# Minibinder variants against a Bacteroidota toxin

The target is a toxin from Bacteroidota.

Target sequence: MNFKLSKEAEKDAENIWLYTHENWSIEQAERYLNLIFDEIDYLCLKPKSGFEFGNMRDGYWRSKVKSHYIYYKINLKENELEIIRILHEMMHVENQLGRS

Starting binder sequence: GISPLALYMYRRLSPRQKEALERLLAKHGYTIDEFLDAVDSEEGREAFVARLSPEEREVFERAQGRGSSRYMSPVNVLLAAVAVALAQ

The predicted pose of the binder on its target:
């Protein structure tokens, strides 16, 4: 299946790039984003390899990459992996999900 | 300007994806640099979509997803354009 970034997930990825670039280097920022997007590509092949969390009716999943979680939903009807957020592991996920 | 994330996502594309995208863009009068600059603004994103044929637009909209088809970001437009290019 293909993936789609939510507006919030795209901003999350951009912020990760900016933070990593400002604190280390362009090369480190790209390397970290590669880890994230390589996992997203893997999830597109094996969507249920992550961990389902919260209420099963909500259909939220997550997968960990370094210090971040990729939060996603699996849309089987549209054959899409919906990337909802990419958040640092220490963030309160309830405050970051469902706000749109 | 050029979105850093859109540039990163472009660099991440395979050679096959890049070649297909560049062919689609050339068909519609864009170099890759012009396209990456265009998608940085809402006006530029809308202008690109307006150049697509009806058949290309159908693939484009399907690649964006229906619930989020109103959201046109630089990255979503880039990836949807790649989907159109590979479908040809």

All structures and binding outcomes here are computed predictions, not experimental measurements.

## 1. Y8P and N76S

Mutating the starting binder, our first parent, with Y8P and N76S greatly reduces predicted binding. In the parent, Y8 lies against target E30, L33, N34 and F37, and binder N76 hydrogen bonds to the backbone of target L5. The mutant cannot be placed reliably. Proline may disrupt helix 1, but the two mutations are not tested separately.

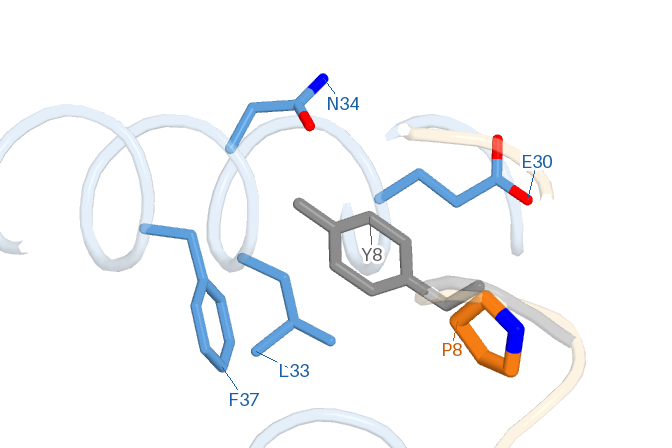
Y8P overlaid on the parent's pose, with the old side chain gray, the new one orange and target E30, L33, N34 and F37 blue. Each close-up shows one of several predicted models, with close polar atoms joined by dashes; the description keeps to bonds found in a majority of the models.

## 2. R12S and L79Y

The R12S, L79Y mutant ranks far worse. The parent's R12 forms salt bridges with target D38 and D41, hydrogen bonds to N34 and the F37 backbone, and rests against F37. Binder L79 touches target F3. The mutant has no dependable binding geometry, and either mutation could be responsible.

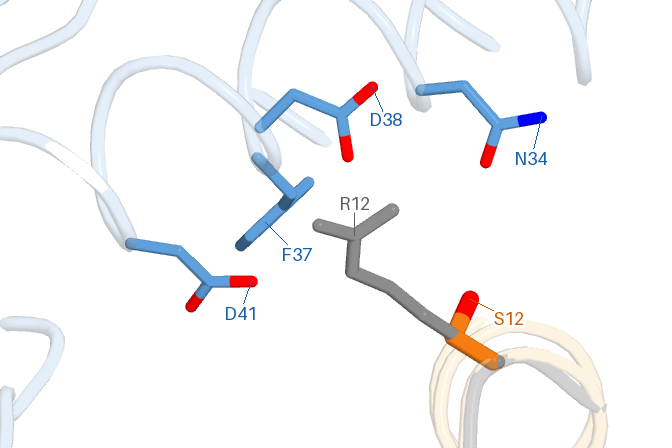
R12S overlaid on the parent's pose, beside target N34, F37, D38 and D41.

## 3. R12Y

R12Y alone comes out far behind in the prediction, with its placement uncertain. Tyrosine can pack and hydrogen bond, but it has no positive charge to offer target D38 and D41. Losing those salt bridges is a likely cause.

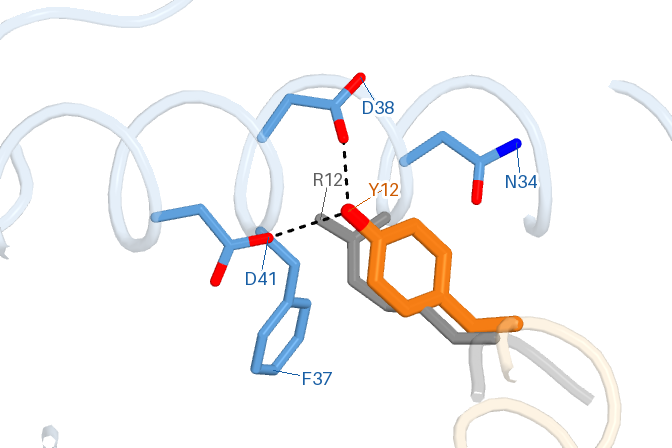
R12Y with target N34, F37, D38 and D41.

## 4. L5F, Y8R and R12P

Together, L5F, Y8R and R12P sharply reduce predicted binding. In the parent, binder L5 touches target E10 and A13, while binder Y8 and R12 both engage target N34 and F37. No reliable complex emerges. Proline removes the R12 charge and may distort the helix, although the other mutations could also contribute.

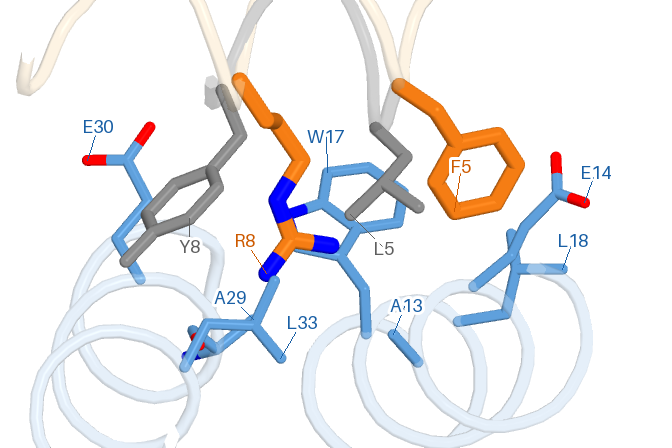
Y8R and L5F overlaid on the parent's pose, near target A13, E14, W17, E30 and L33.

## 5. Y8L and A83R

With Y8L and A83R, predicted binding is improved, and this mutant becomes the parent. Leucine stays against target E30 and L33 but gives up the tyrosine's hydrogen bonds. On binder helix 6, R83 reaches target N2, where alanine made no lasting contact. The tyrosine's hydrogen bonds appear dispensable here, though we cannot say which mutation supplies the gain.

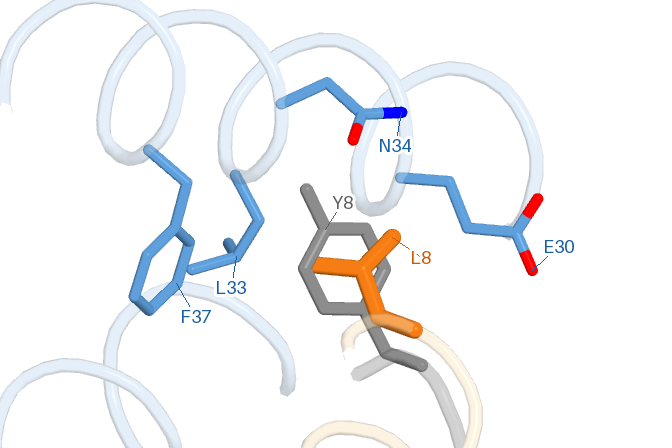
Y8L with target E30, L33, N34 and F37.

## 6. R12K, Q64V and S73T

Adding R12K, Q64V and S73T gives a mutant that ranks worse. Lysine keeps the salt bridge to target D38 and the contact with F37, but loses D41 and arginine's hydrogen bonds. Binder position 64 still only grazes target K4, and binder T73 retains the hydrogen bond to target E10 while adding packing. Charge alone may not replace arginine's branched hydrogen-bonding group, although R12K is not isolated.

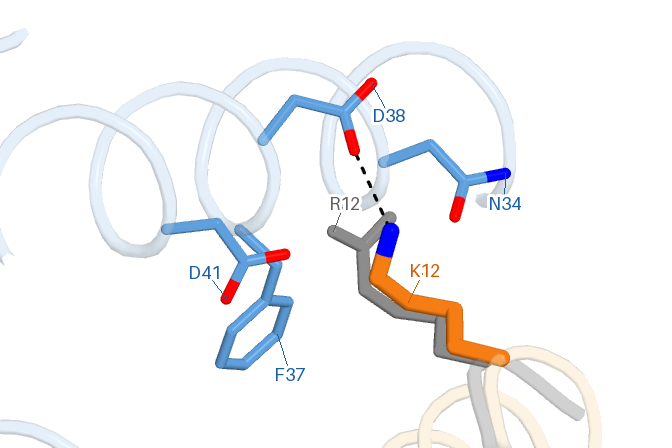
R12K with target N34, F37, D38 and D41.

## 7. R12W, G65D and N76T

Predicted binding is greatly reduced by R12W, G65D and N76T. The binder docks differently: W12 lies among target A13, E14, W17, L33 and F37, without the salt bridges to D38 and D41. Binder T76 hydrogen bonds to target N34 instead of the L5 backbone, and binder D65 has no stable partner. The new packing apparently cannot make up for the lost polar anchors.

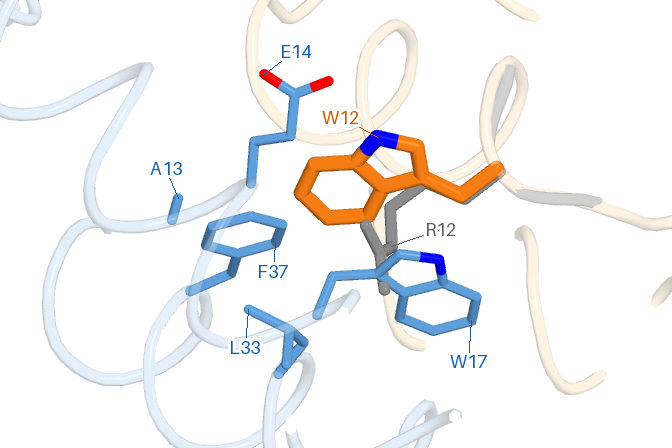
R12W with the parent overlaid on the new pose, near target A13, E14, W17, L33 and F37.

## 8. S73G

S73G comes out ahead in the prediction and is carried forward. This loop position loses its hydrogen bond to target E10, but nearby the binder's S69 backbone gains one to target K4, and binder Y71 meets target S6. Glycine's backbone freedom may let the loop settle more favorably, outweighing the lost bond.

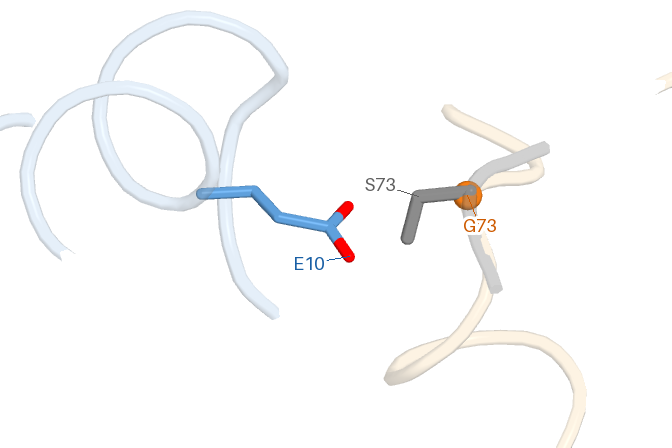
S73G beside target E10.

## 9. V75E

Against the new parent, V75E ranks worse. Valine, on helix 6, touches target L5 and E10. Glutamate keeps the backbone hydrogen bond to E10, but loses the contact with target L5 and brings negative charge close to target E10 and E14. Repulsion and poorer hydrophobic packing are both plausible costs.

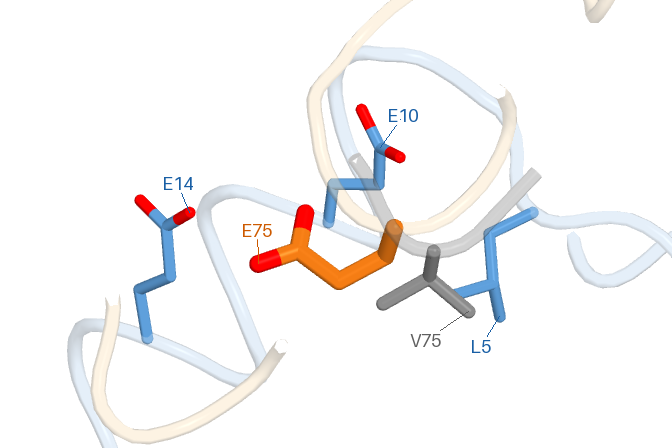
V75E with target L5, E10 and E14.

## 10. P4W, R12I and N76K

The combination of P4W, R12I and N76K falls far behind in the prediction. The parent's P4 rests against target W17, and its N76 engages target K4 and L5. The mutant's position is too uncertain for new contacts to be read. Isoleucine cannot form R12's salt bridges, which fits the earlier losses at that position, but the effects of P4W and N76K remain unknown.

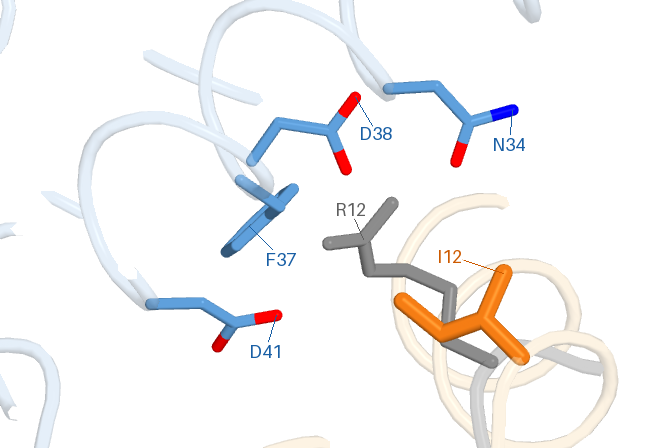
R12I overlaid on the parent's pose, beside target N34, F37, D38 and D41.

## 11. M9L, P74R and N76F

With M9L, P74R and N76F, predicted binding is reduced. Binder M9 touches both target F3 and F37, whereas leucine reaches only F37. Binder F76 loses asparagine's hydrogen bond to the target L5 backbone. Binder R74 gains a salt bridge with target E14, but that seemingly does not offset the losses.

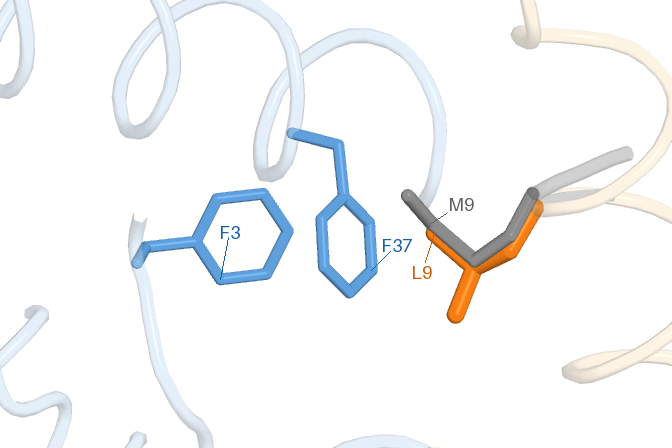
M9L with target F3 and F37.

## 12. Q64Y, R70E and N76F

The mutant carrying Q64Y, R70E and N76F ranks worse. Binder Y64 finds no consistent partner, while binder E70 gains a backbone-to-backbone hydrogen bond with target K7. Binder F76 contacts target K4 and E10 but again lacks the bond to target L5. That shared loss casts suspicion on N76F without proving it responsible.

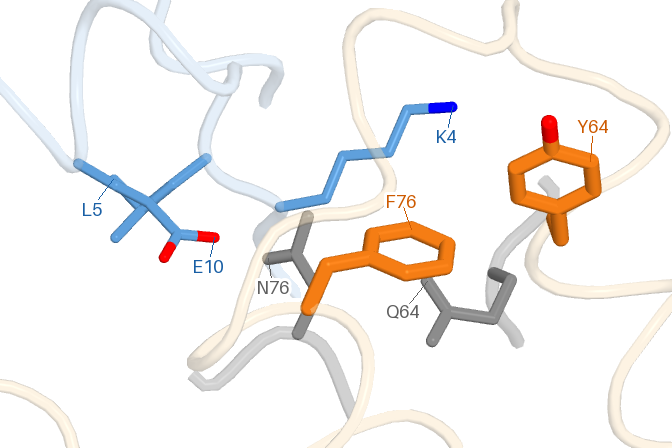
N76F and Q64Y with target K4, L5 and E10.

## 13. M9W and Y71H

Pairing M9W with Y71H greatly reduces predicted binding. Tryptophan, like methionine, touches target F3 and F37. Histidine keeps the tyrosine's contact with target K7 and its hydrogen bond to E10, but no longer packs against S6 or E10. Binder S69 and N76 also lose their contacts with target K4. These modest changes do not readily explain so large a drop.

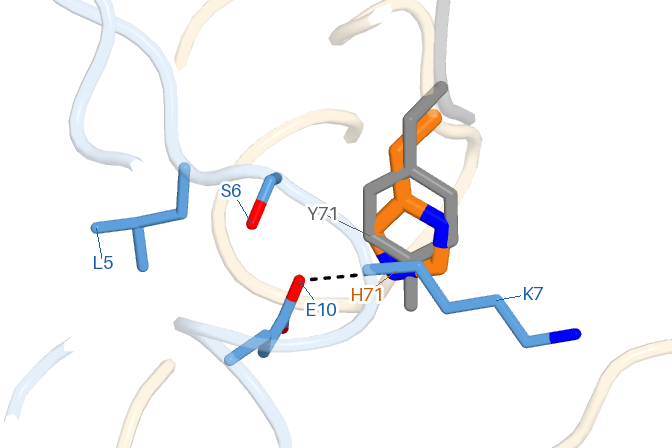
Y71H with target L5, S6, K7 and E10.

## 14. G65W, Y71S and V75L

G65W, Y71S and V75L together improve predicted binding, and all three pass into the parent. Where glycine only brushed target K4, W65 extends from its loop across target K4, L5, S6, E82, I83 and I84. Binder L75 keeps valine's contacts and adds target F37, while binder S71 gives up nearly all of the tyrosine's. The added packing probably outweighs that loss, though no single mutation can take the credit.

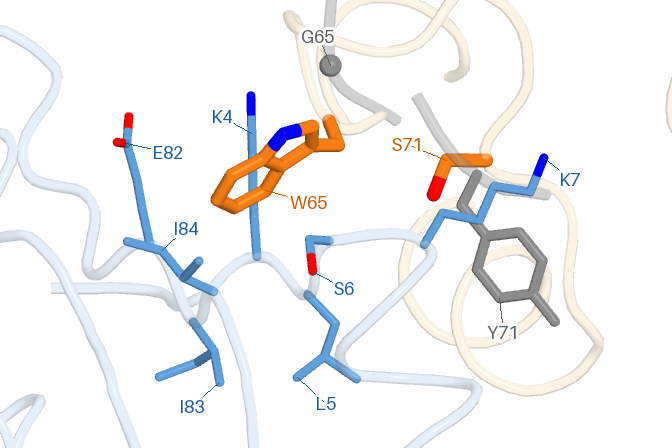
G65W and Y71S with the previous parent overlaid on the new pose, near target K4, L5, S6, K7, E82, I83 and I84.

## 15. W65I and L75K

W65I with L75K comes out behind in the prediction. The binder shifts, and isoleucine only skims target K4 in place of tryptophan's broad coverage. Lysine gains a salt bridge with target E14 but loses target L5 and F37. Both mutations sacrifice packing, which likely costs more than the charge pair returns.

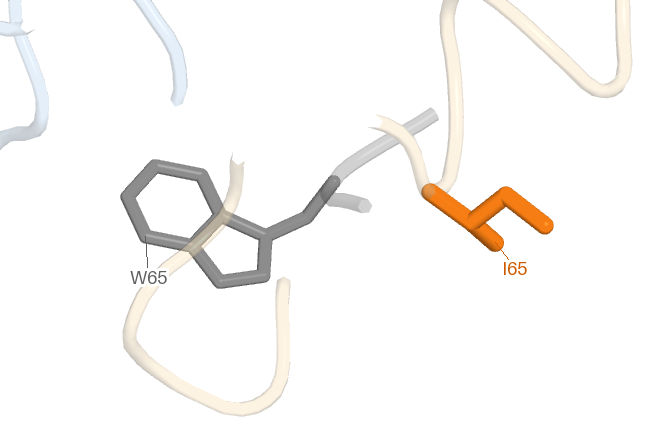
W65I with the parent overlaid on the new pose and no target residue near enough to be drawn.

## 16. L75K and R83Y

When L75K is combined with R83Y, the mutant ranks far worse. Lysine again pairs with target E14 and loses F37. By now the parent's R83 hydrogen bonds to the target F3 backbone and forms a salt bridge with target E80, despite lying against the like-charged target K4. Tyrosine holds none of these contacts. This suggests that R83 is useful, although the lysine may share the blame.

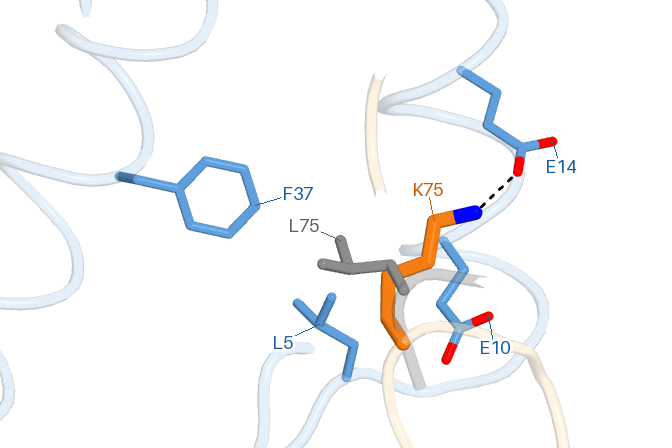
L75K with target L5, E10, E14 and F37.

## 17. L8F

L8F leaves predicted binding essentially unchanged, so the parent keeps leucine. Both side chains touch target N34 and F37, and phenylalanine trades target E30 for L33. This part of the target helix seems to accept either an aliphatic or an aromatic partner.

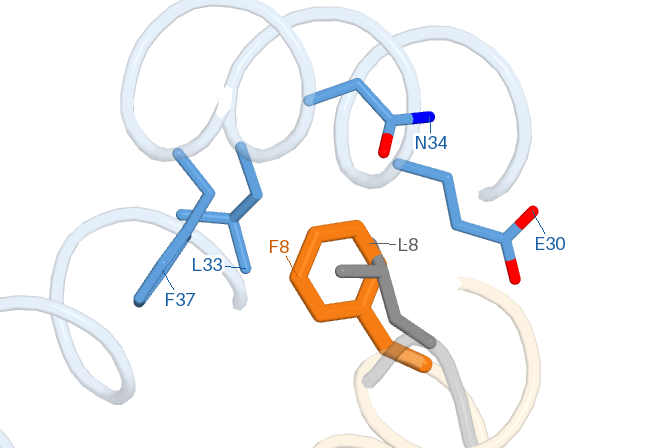
L8F with target E30, L33, N34 and F37.

## The final design and what the target favors

The best design is mutant 14, which carries Y8L, G65W, Y71S, S73G, V75L and A83R and ranks far better than the start in the prediction.

Final binder sequence: GISPLALLMYRRLSPRQKEALERLLAKHGYTIDEFLDAVDSEEGREAFVARLSPEEREVFERAQWRGSSRSMGPLNVLLAAVRVALAQ

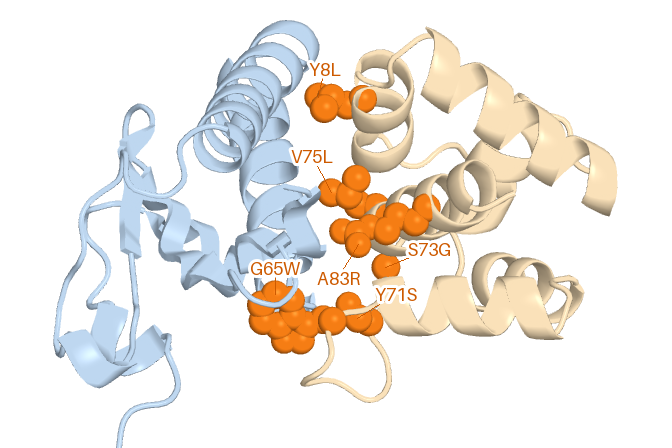
The final complex, with the target pale blue, the binder pale orange and side chains that differ from the start as orange spheres.

On binder helix 1, the predictions most clearly favor arginine at position 12, where it pairs with target D38 and D41 and hydrogen bonds to N34 and the F37 backbone. Every mutant that replaces it ranks lower, even the one with lysine. Binder P4, L5, L8 and M9 form a nonpolar face against target A13, W17, L33 and F37, with leucine and phenylalanine about equal at position 8. Binder R11, never varied, adds a salt bridge to target E30.

In the binder loop, the predictions favor glycine at 73 and, among mutations tested together, a broad tryptophan at 65 covering the target strands around K4 and I83. On helix 6, the favored combination has leucine at 75 against target L5 and F37, asparagine at 76 bonding to the target L5 backbone, and arginine at 83 reaching target F3 and E80. These three preferences also rest mostly on combined mutations.

The predictions argue most directly against removing binder R12 or placing an acidic side chain at 75, beside target E10 and E14. With less certainty, they disfavor new prolines within helix 1, lysine at 75, replacement of N76, and M9W paired with Y71H.